A binder for this site on the septation protein SpoVG, from an unclassified Rhizobium, faces a mixed chemical problem. The strands present a hydrophobic surface, while lysines, arginines and an aspartate lie on and around them. The binder has to cover the greasy part without burying a charge that has no partner.

Target sequence: MKVIHIQRVPAQPGKAIRALACFDLEFSADVRMFGLKLMAAPDGRRIVYAPSANGGRRLATFSPELSATIADIANSELERAKNSHGSNPRL

Starting nanobody: QVQLQESGGGLVQAGGSLRLSCAASGNTSSIDYMGWYRQAPGKEREFVAGIFRGSTFYADSVKGRFTISRDNAKNTVYLQMNSLKPEDTAVYYCAASEGLDSPSYWGQGTQVTVSS

Predicted structure:
């Protein structure tokens, strides 16, 4: 699994819950997923969510183990991008 | 376009229990997150418990004592607070969000006071 594209979401004052980033994932050679969200859970955990359709219907879910694996990969990509002169990715 | 109303606060002896409620009204069909936060005098607001798409989250200081639950039909979230301690004294705020990319809505707060 590897990140195709990742974009940091800036923190905003007053939000109770937020995404850290939006990213696309090559899950396997046969499967690419787009519009995934990396969440900073309020208890400090990192959790990955798939996008929802209009009306809130969930398009995919992940087991806790897979969510954690994808979250580690996405968080590592965010740290690598941050260490590259703290560049400001486009929104 | 979401309004939150907390209730159930009050004065309770240490070791006692309270149940807080937060009712959401307005355009509530897209609310993915509801949670509880608290602020003691002179302190920053801190996370207590939350529900996001059926997953629950708790601050370490309340695990095992507090339970969050949500009634989706009523768009209401509850916080059952057991084994209360004086350190739990704070104004408790309800929060809601339509998703990770959306603004958050906040209630006015309800006072919880735990006496020795």
């Amino acid at each position: 699994m590897k990140v195709i594209h990742i974009q940091r979401v800036p923190a905003q004052p007053g939000k109770a819950i937020r995404a850290l980033a939006c990213f696309d994932l090559e899950f396997s050679a046969d499967v690419r997923m787009f519009g995934l969200k990396l969440m900073a859970a309020p208890d400090g955990r990192r959790i990955v969510y798939a996008p929802s359709a209009n009306g809130g219907r969930r398009l995919a879910t992940f087991s806790p183990e897979l969510s954690a694996t994808i979250a580690d990969i996405a968080n590592s990509e965010l740290e690598r991008a941050k260490n590259s002169h703290g560049s400001n990715p486009r929104l | 376009q979401v309004q939150l109303q907390e209730s159930g606060g009050g004065l309770v002896q240490a070791g006692g229990s309270l149940r807080l409620s937060c009712a959401a009204s307005g355009n509530t069909s897209s609310i993915d997150y509801m949670g509880w936060y608290r602020q003691a005098p002179g302190k920053e607001r801190e996370f207590v418990a939350g529900i996001f798409r059926g997953s629950t989250f708790y601050a370490d200081s309340v695990k095992g004592r507090f339970t969050i639950s949500r009634d989706n039909a009523k768009n209401t979230v509850y916080l059952q607070m057991n084994s209360l301690k004086p350190e739990d004294t704070a104004v408790y705020y309800c929060a809601a969000s339509e998703g990770l990319d959306s603004p958050s809505y906040w209630g006015q707060g309800t006072q919880v006071t735990v006496s020795s």

All structures and binding effects here come from computation, not measurement, and may be mistaken. Residues are numbered sequentially along each chain, without an antibody numbering scheme.

At the start, the binder's CDR2 lays Phe52 against the target's Ile17, Met39 and Tyr49, and Phe57 against the stretch from Ala41 to Ile47. In CDR3, Leu100 covers the target's Ile17, Ala19 and Met39, and Asp101 pairs with its Lys37. Throughout, replaced residues belong to the binder and the residues they contact belong to the target.

The first design makes R53L and S55N in CDR2 and G99E in CDR3. Arg53 lies against Tyr49 and Arg58 and hydrogen-bonds to Ser52, while Ser55 and Gly99 have no stable contacts. It ranks far higher than the start and becomes the running best, with all three replacements carried forward. In a shifted pose, Leu53 rests on Tyr49, Asn55 reaches Ile47 and Glu99 forms a salt bridge with Lys37. The binder's Asp32 also pairs with Arg58, though its Tyr37 lets go of Ala16. Removing a positive charge and adding a negative one probably suits this basic site, but the individual contributions cannot be separated.

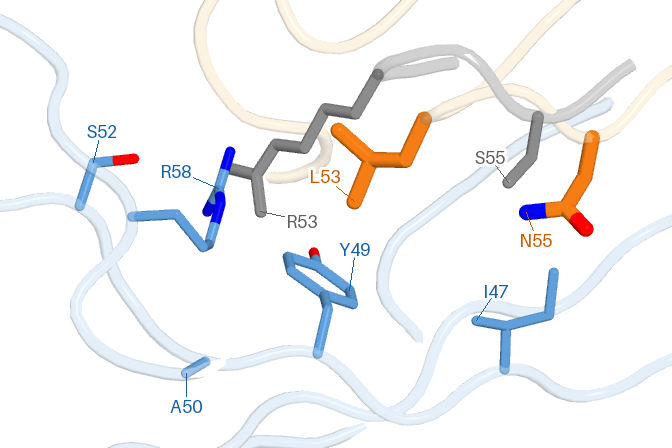
R53L and S55N near the target's Ile47, Tyr49 and Arg58, with old side chains gray, new ones orange and target residues blue. Throughout, dashed lines are the polar contacts of just the one model drawn; the discussion ignores those that don't recur across predictions.

Next come S30H in CDR1, L100G and S104R. Ser30 grazes Gly56 and Ser104 grazes Lys15, whereas Leu100 spreads across Ile17, Arg18, Ala19, Met39 and Tyr49. The design ranks far lower than the running best, and no reliable pose emerges. Glycine presumably leaves the hydrophobic patch uncovered, and the arginine may be repelled by Lys15.

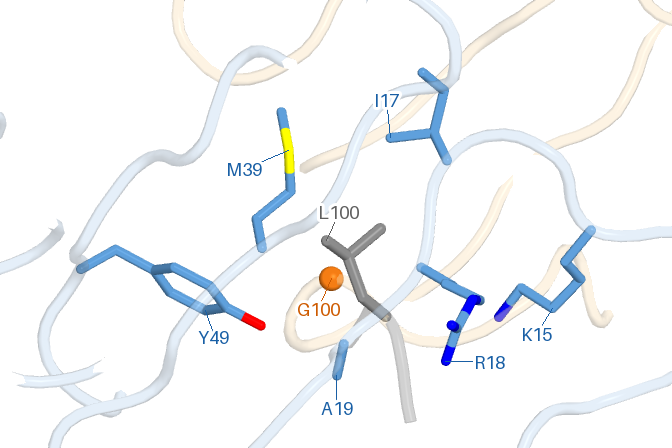
L100G, overlaid on the earlier pose, with the target's Ile17, Ala19, Met39 and Tyr49.

T28I, L53D and E99G change a threonine with no regular partner, the leucine on Tyr49 and the glutamate paired with Lys37. This combination ranks far lower, and its placement is uncertain. Glycine cannot keep the salt bridge, and aspartate is likely a poor neighbor for an aromatic face.

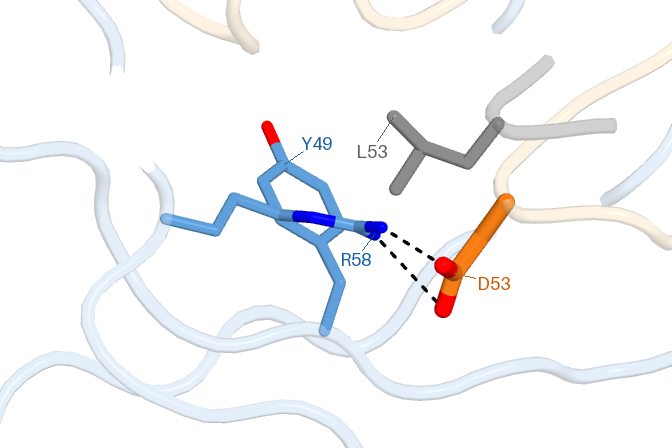
L53D beside the target's Tyr49 and Arg58.

F52I, T56W and F57W all fall in CDR2. Phe52 sits on Met39 and Tyr49, the backbone of Thr56 hydrogen-bonds to Arg45, and Phe57 contacts Ile17, Met39, Ala41 and Arg45. The result ranks far lower, without a trustworthy pose. The new side chains are all largely hydrophobic, so shape may be the difficulty: one ring is lost and two bulky ones arrive side by side.

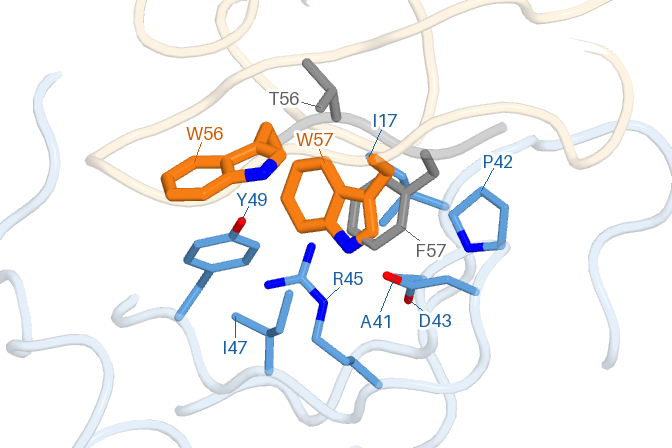
F57W and T56W near the target's Ala41, Arg45 and Ile47.

Another design combines F52Y with S97K and S104V in CDR3. Phe52 covers Met39 and Tyr49, Ser97 hydrogen-bonds to Lys15, and Ser104 only brushes that lysine. It ranks far lower and finds no convincing position. The tyrosine hydroxyl may be awkward to bury, but placing a lysine near Lys15 is an equally plausible cause.

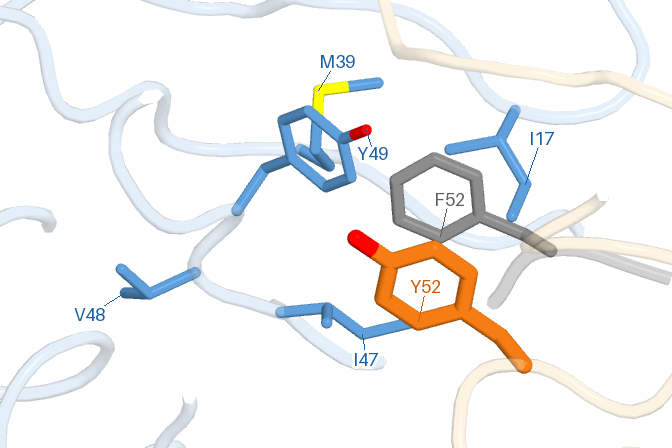
F52Y among the target's Ile17, Met39, Ile47 and Tyr49.

S30T, F52M and L53I are chemically conservative, acting on the light contact with Gly56, the ring on Met39 and Tyr49, and the leucine on Tyr49. Against the running best, they rank far lower. The pose moves: Thr30 meets Gly56, Met52 touches Ile47 and Tyr49 but misses Met39, and Ile53 has no lasting contact. The binder's Phe47 and Phe57 both leave Ile17. Thinner coverage of the hydrophobic surface probably outweighs a restored hydrogen bond from the binder's Tyr37 to Ala16.

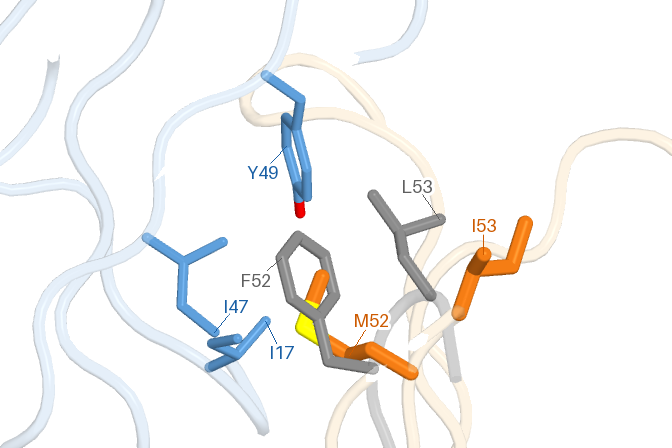
F52M and L53I near the target's Ile17, Ile47 and Tyr49, with the old binder overlaid on the new pose.

With S30A, D32P and F57P, the positions in play are the serine by Gly56, the aspartate paired with Arg58 and the ring over Ile17, Met39 and Ala41. The design ranks far lower, with no dependable pose. A salt bridge and a large hydrophobic side chain go together, and the prolines may also distort the backbone.

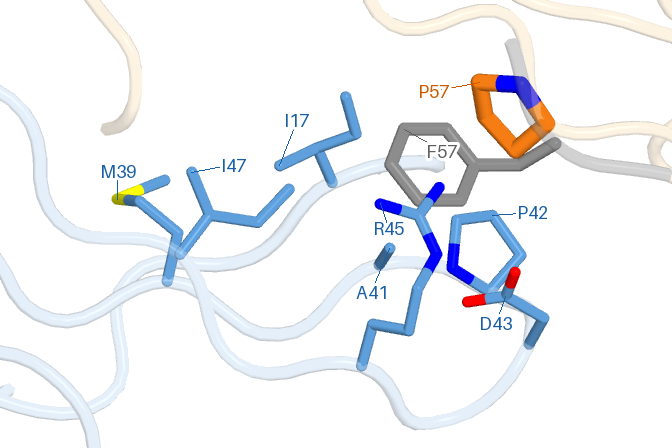
F57P with the target's Ile17, Met39, Ala41 and Arg45.

L100V, D101N and S102I run consecutively along CDR3. Leu100 covers the patch around Ile17 and Met39, Asp101 pairs with Lys37 and hydrogen-bonds through its backbone to Gln12, and the backbone of Ser102 bonds to Lys15. This design ranks far lower and cannot be placed reliably. Asparagine gives up the charge, and the two β-branched residues may disfavor the loop's conformation.

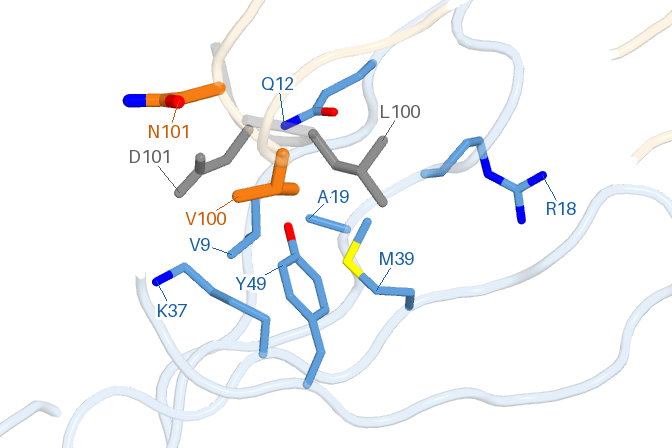
L100V and D101N near the target's Gln12, Ala19, Lys37 and Met39.

Y33F in CDR1 accompanies D101M, P103H and S104Q. Tyr33 leans on Ile17 and Asp101 engages Lys37 and Gln12, while Pro103 and Ser104 skim Gln12 and Lys15, respectively. The set ranks far lower, leaving the pose unresolved. The lost acid at 101 is again a suspect, although removing the proline could also loosen CDR3.

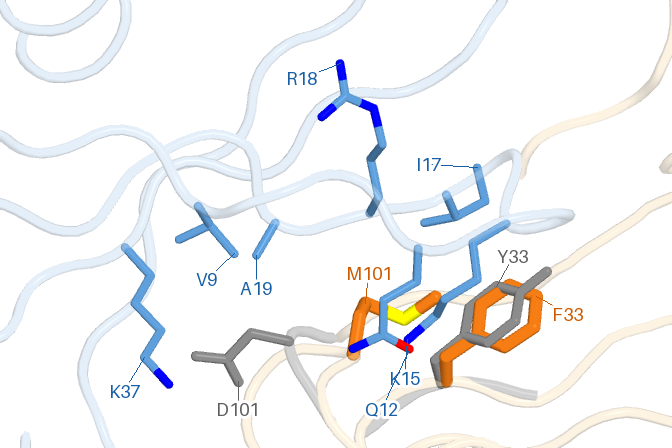
D101M and Y33F, overlaid on the earlier pose, near the target's Gln12, Ile17 and Lys37.

S29G, F57V and E99T replace a serine just reaching Gly55, the ring on Ile17, Met39, Ala41 and Arg45, and the glutamate at Lys37. Together they rank far lower, and no credible complex appears. Valine may be too short to span the hydrophobic surface, and threonine cannot balance the lysine's charge.

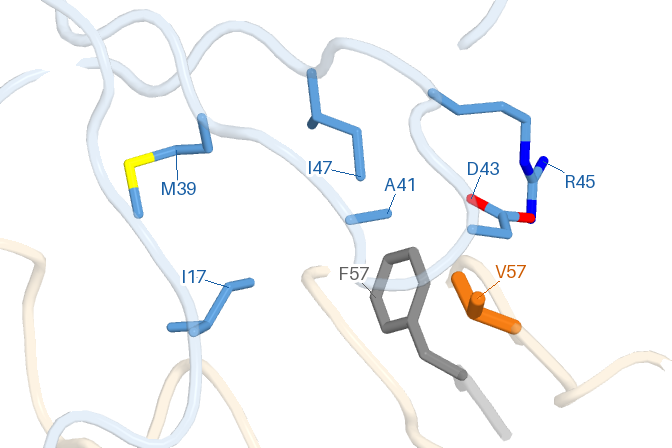
F57V with the target's Ile17, Met39, Ala41 and Ile47.

S30G, F57L, S97G and L100P touch all three CDRs. Ser30 grazes Gly56, Ser97 hydrogen-bonds to Lys15, and Phe57 and Leu100 share Ile17 and Met39 among their wider contacts. The design ranks higher, and all four replacements pass into the new running best. Leu57 keeps Ile17, Met39 and Ala41, Pro100 keeps Ile17 and Met39, Gly30 stays by Gly56, and Gly97 makes no regular contact.

The pose shifts as well. The binder's framework Lys63 pairs with Asp43, and its Glu98 meets Gly56 and makes a backbone hydrogen bond to Arg58. Leu53 moves from Tyr49 to Arg58, Asp101 trades Lys37 for Lys15, and Tyr33 leaves Ile17. Smaller hydrophobic side chains and a proline-stiffened loop may allow better polar pairing at the edges, though no single replacement can be credited.

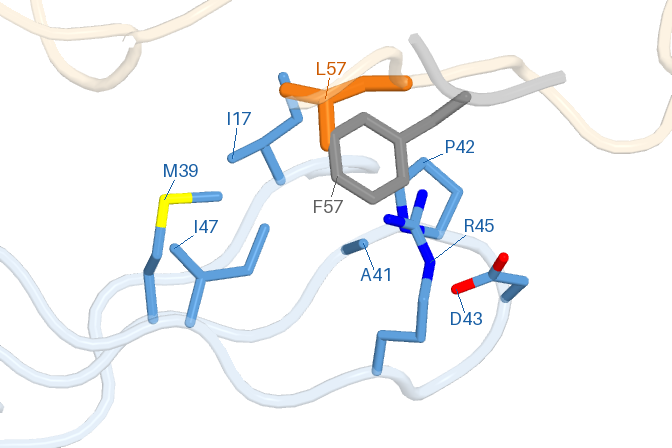
F57L against the target's Ile17, Met39 and Ala41.

From this new base come D32K, L53W and L57I. Asp32 and Leu53 both contact Arg58, the former through a salt bridge, and Leu57 lies on Ile17, Met39 and Ala41. The design ranks far lower, with its pose in doubt. Charge reversal next to Arg58 is the readiest explanation, though tryptophan's bulk or isoleucine's branching could contribute.

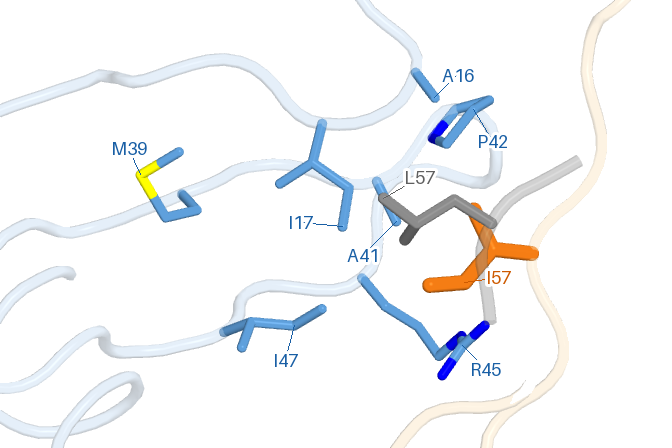
L57I with the target's Ile17, Met39 and Ala41.

G30S, L53M and T56E alter the glycine near Gly56, the leucine on Arg58 and the threonine whose backbone bonds to Arg45. This one ranks lower. Ser30 rests against Gly56, Met53 reaches Arg58 and Thr61, and Glu56 keeps the backbone bond without gaining a salt bridge. The binder's Asp101 loses its pairing with Lys15, which may account for the drop, although the contacts do not show why it breaks.

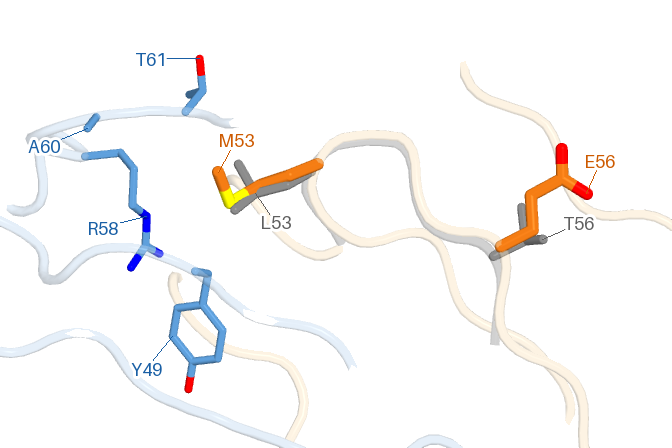
L53M and T56E, with the target's Tyr49, Arg58 and Thr61.

D32Q, F52W, N55Q and L57W replace the partner of Arg58, the ring on Met39 and Tyr49, the asparagine on Ile47 and the leucine on Ile17, Met39 and Ala41. The variant ranks far lower and yields no reliable arrangement. Two tryptophans probably crowd the strands, while glutamine at 32 forfeits the salt bridge.

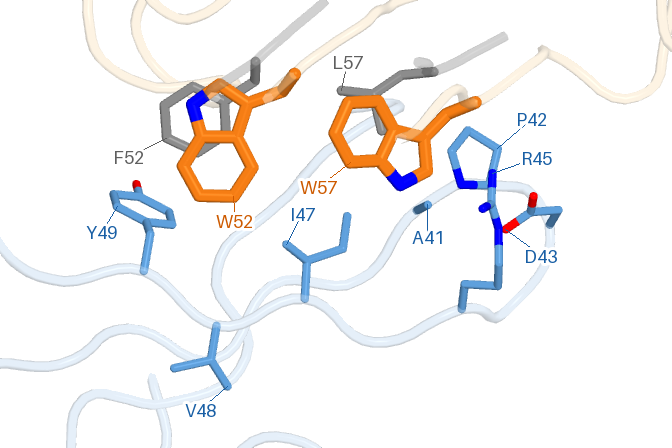
L57W and F52W near the target's Ala41, Ile47 and Tyr49.

F52T, E98R and P100E act on the ring over Met39 and Tyr49, the glutamate by Gly56 and Arg58, and the proline on Ile17 and Met39. They rank far lower, again without a settled pose. Polar groups would now face the hydrophobic center, and an arginine would approach Arg58, both likely costs.

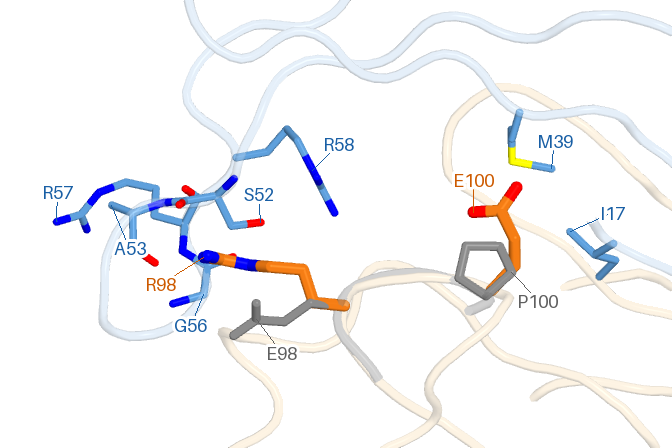
P100E and E98R, overlaid on the earlier pose, near the target's Ile17, Met39, Gly56 and Arg58.

G30S, L57F, E98P and S102E involve the glycine near Gly56, the leucine on Ile17, Met39 and Ala41, the glutamate by Gly56 and Arg58, and a serine now without a partner. The design ranks lower than the running best. Phe57 extends to Pro42, Arg45 and Ile47, Ser30 meets Gly56, Pro98 retains the backbone bond to Arg58, and Glu102 pairs with Lys15. The binder's Tyr33 regains Ile17, but its Lys63 and Asp101 lose their salt bridges and Leu53 leaves Arg58. Broader hydrophobic contact apparently does not repay those losses.

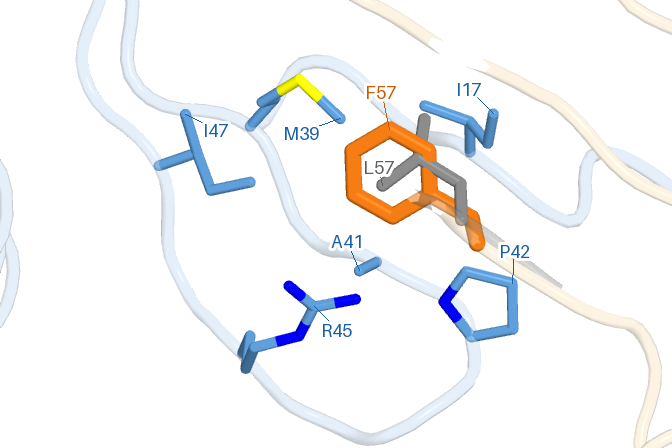
L57F with the target's Ile17, Met39, Ala41, Pro42, Arg45 and Ile47.

The best design overall carries S30G, R53L, S55N, F57L, S97G, G99E and L100P. It ranks far higher than the start, and its interface is predicted with confidence.

Its sequence: QVQLQESGGGLVQAGGSLRLSCAASGNTSGIDYMGWYRQAPGKEREFVAGIFLGNTLYADSVKGRFTISRDNAKNTVYLQMNSLKPEDTAVYYCAAGEEPDSPSYWGQGTQVTVSS

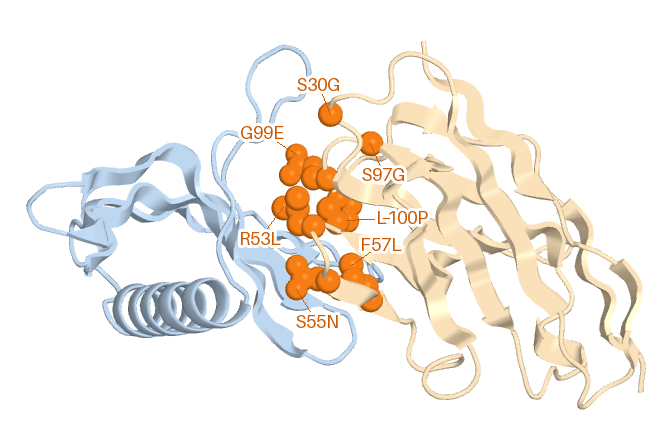
The whole final complex, with the target pale blue, the binder pale orange and side chains that differ from the start as orange spheres.

The predictions favor a closely fitted hydrophobic center. The binder's Phe52 covers the target's Met39 and Tyr49, and every design that replaces it ranks far lower. Leu57 and Pro100 share Ile17 and Met39, while the framework's Phe47 covers Ala16, Ile17 and Pro42. Phenylalanine at 57 and leucine at 100 also support a modelled complex.

Around that center, they favor acids facing the target's bases: the binder's Asp32 with Arg58, Glu99 with Lys37 and Tyr49, and Asp101 with Lys15. The binder's Lys63 answers the target's Asp43. Leu53 on Arg58, Asn55 on Ile47, and backbone hydrogen bonds from Thr56 to Arg45 and Glu98 to Arg58 complete the rim.

The predictions argue against removing those acids, adding positive charge near the target's Lys15 or Arg58, putting tryptophan in CDR2, and placing β-branched or polar side chains in the hydrophobic center. Because every design changes several positions at once, these are patterns across combinations, and none is established for a single replacement.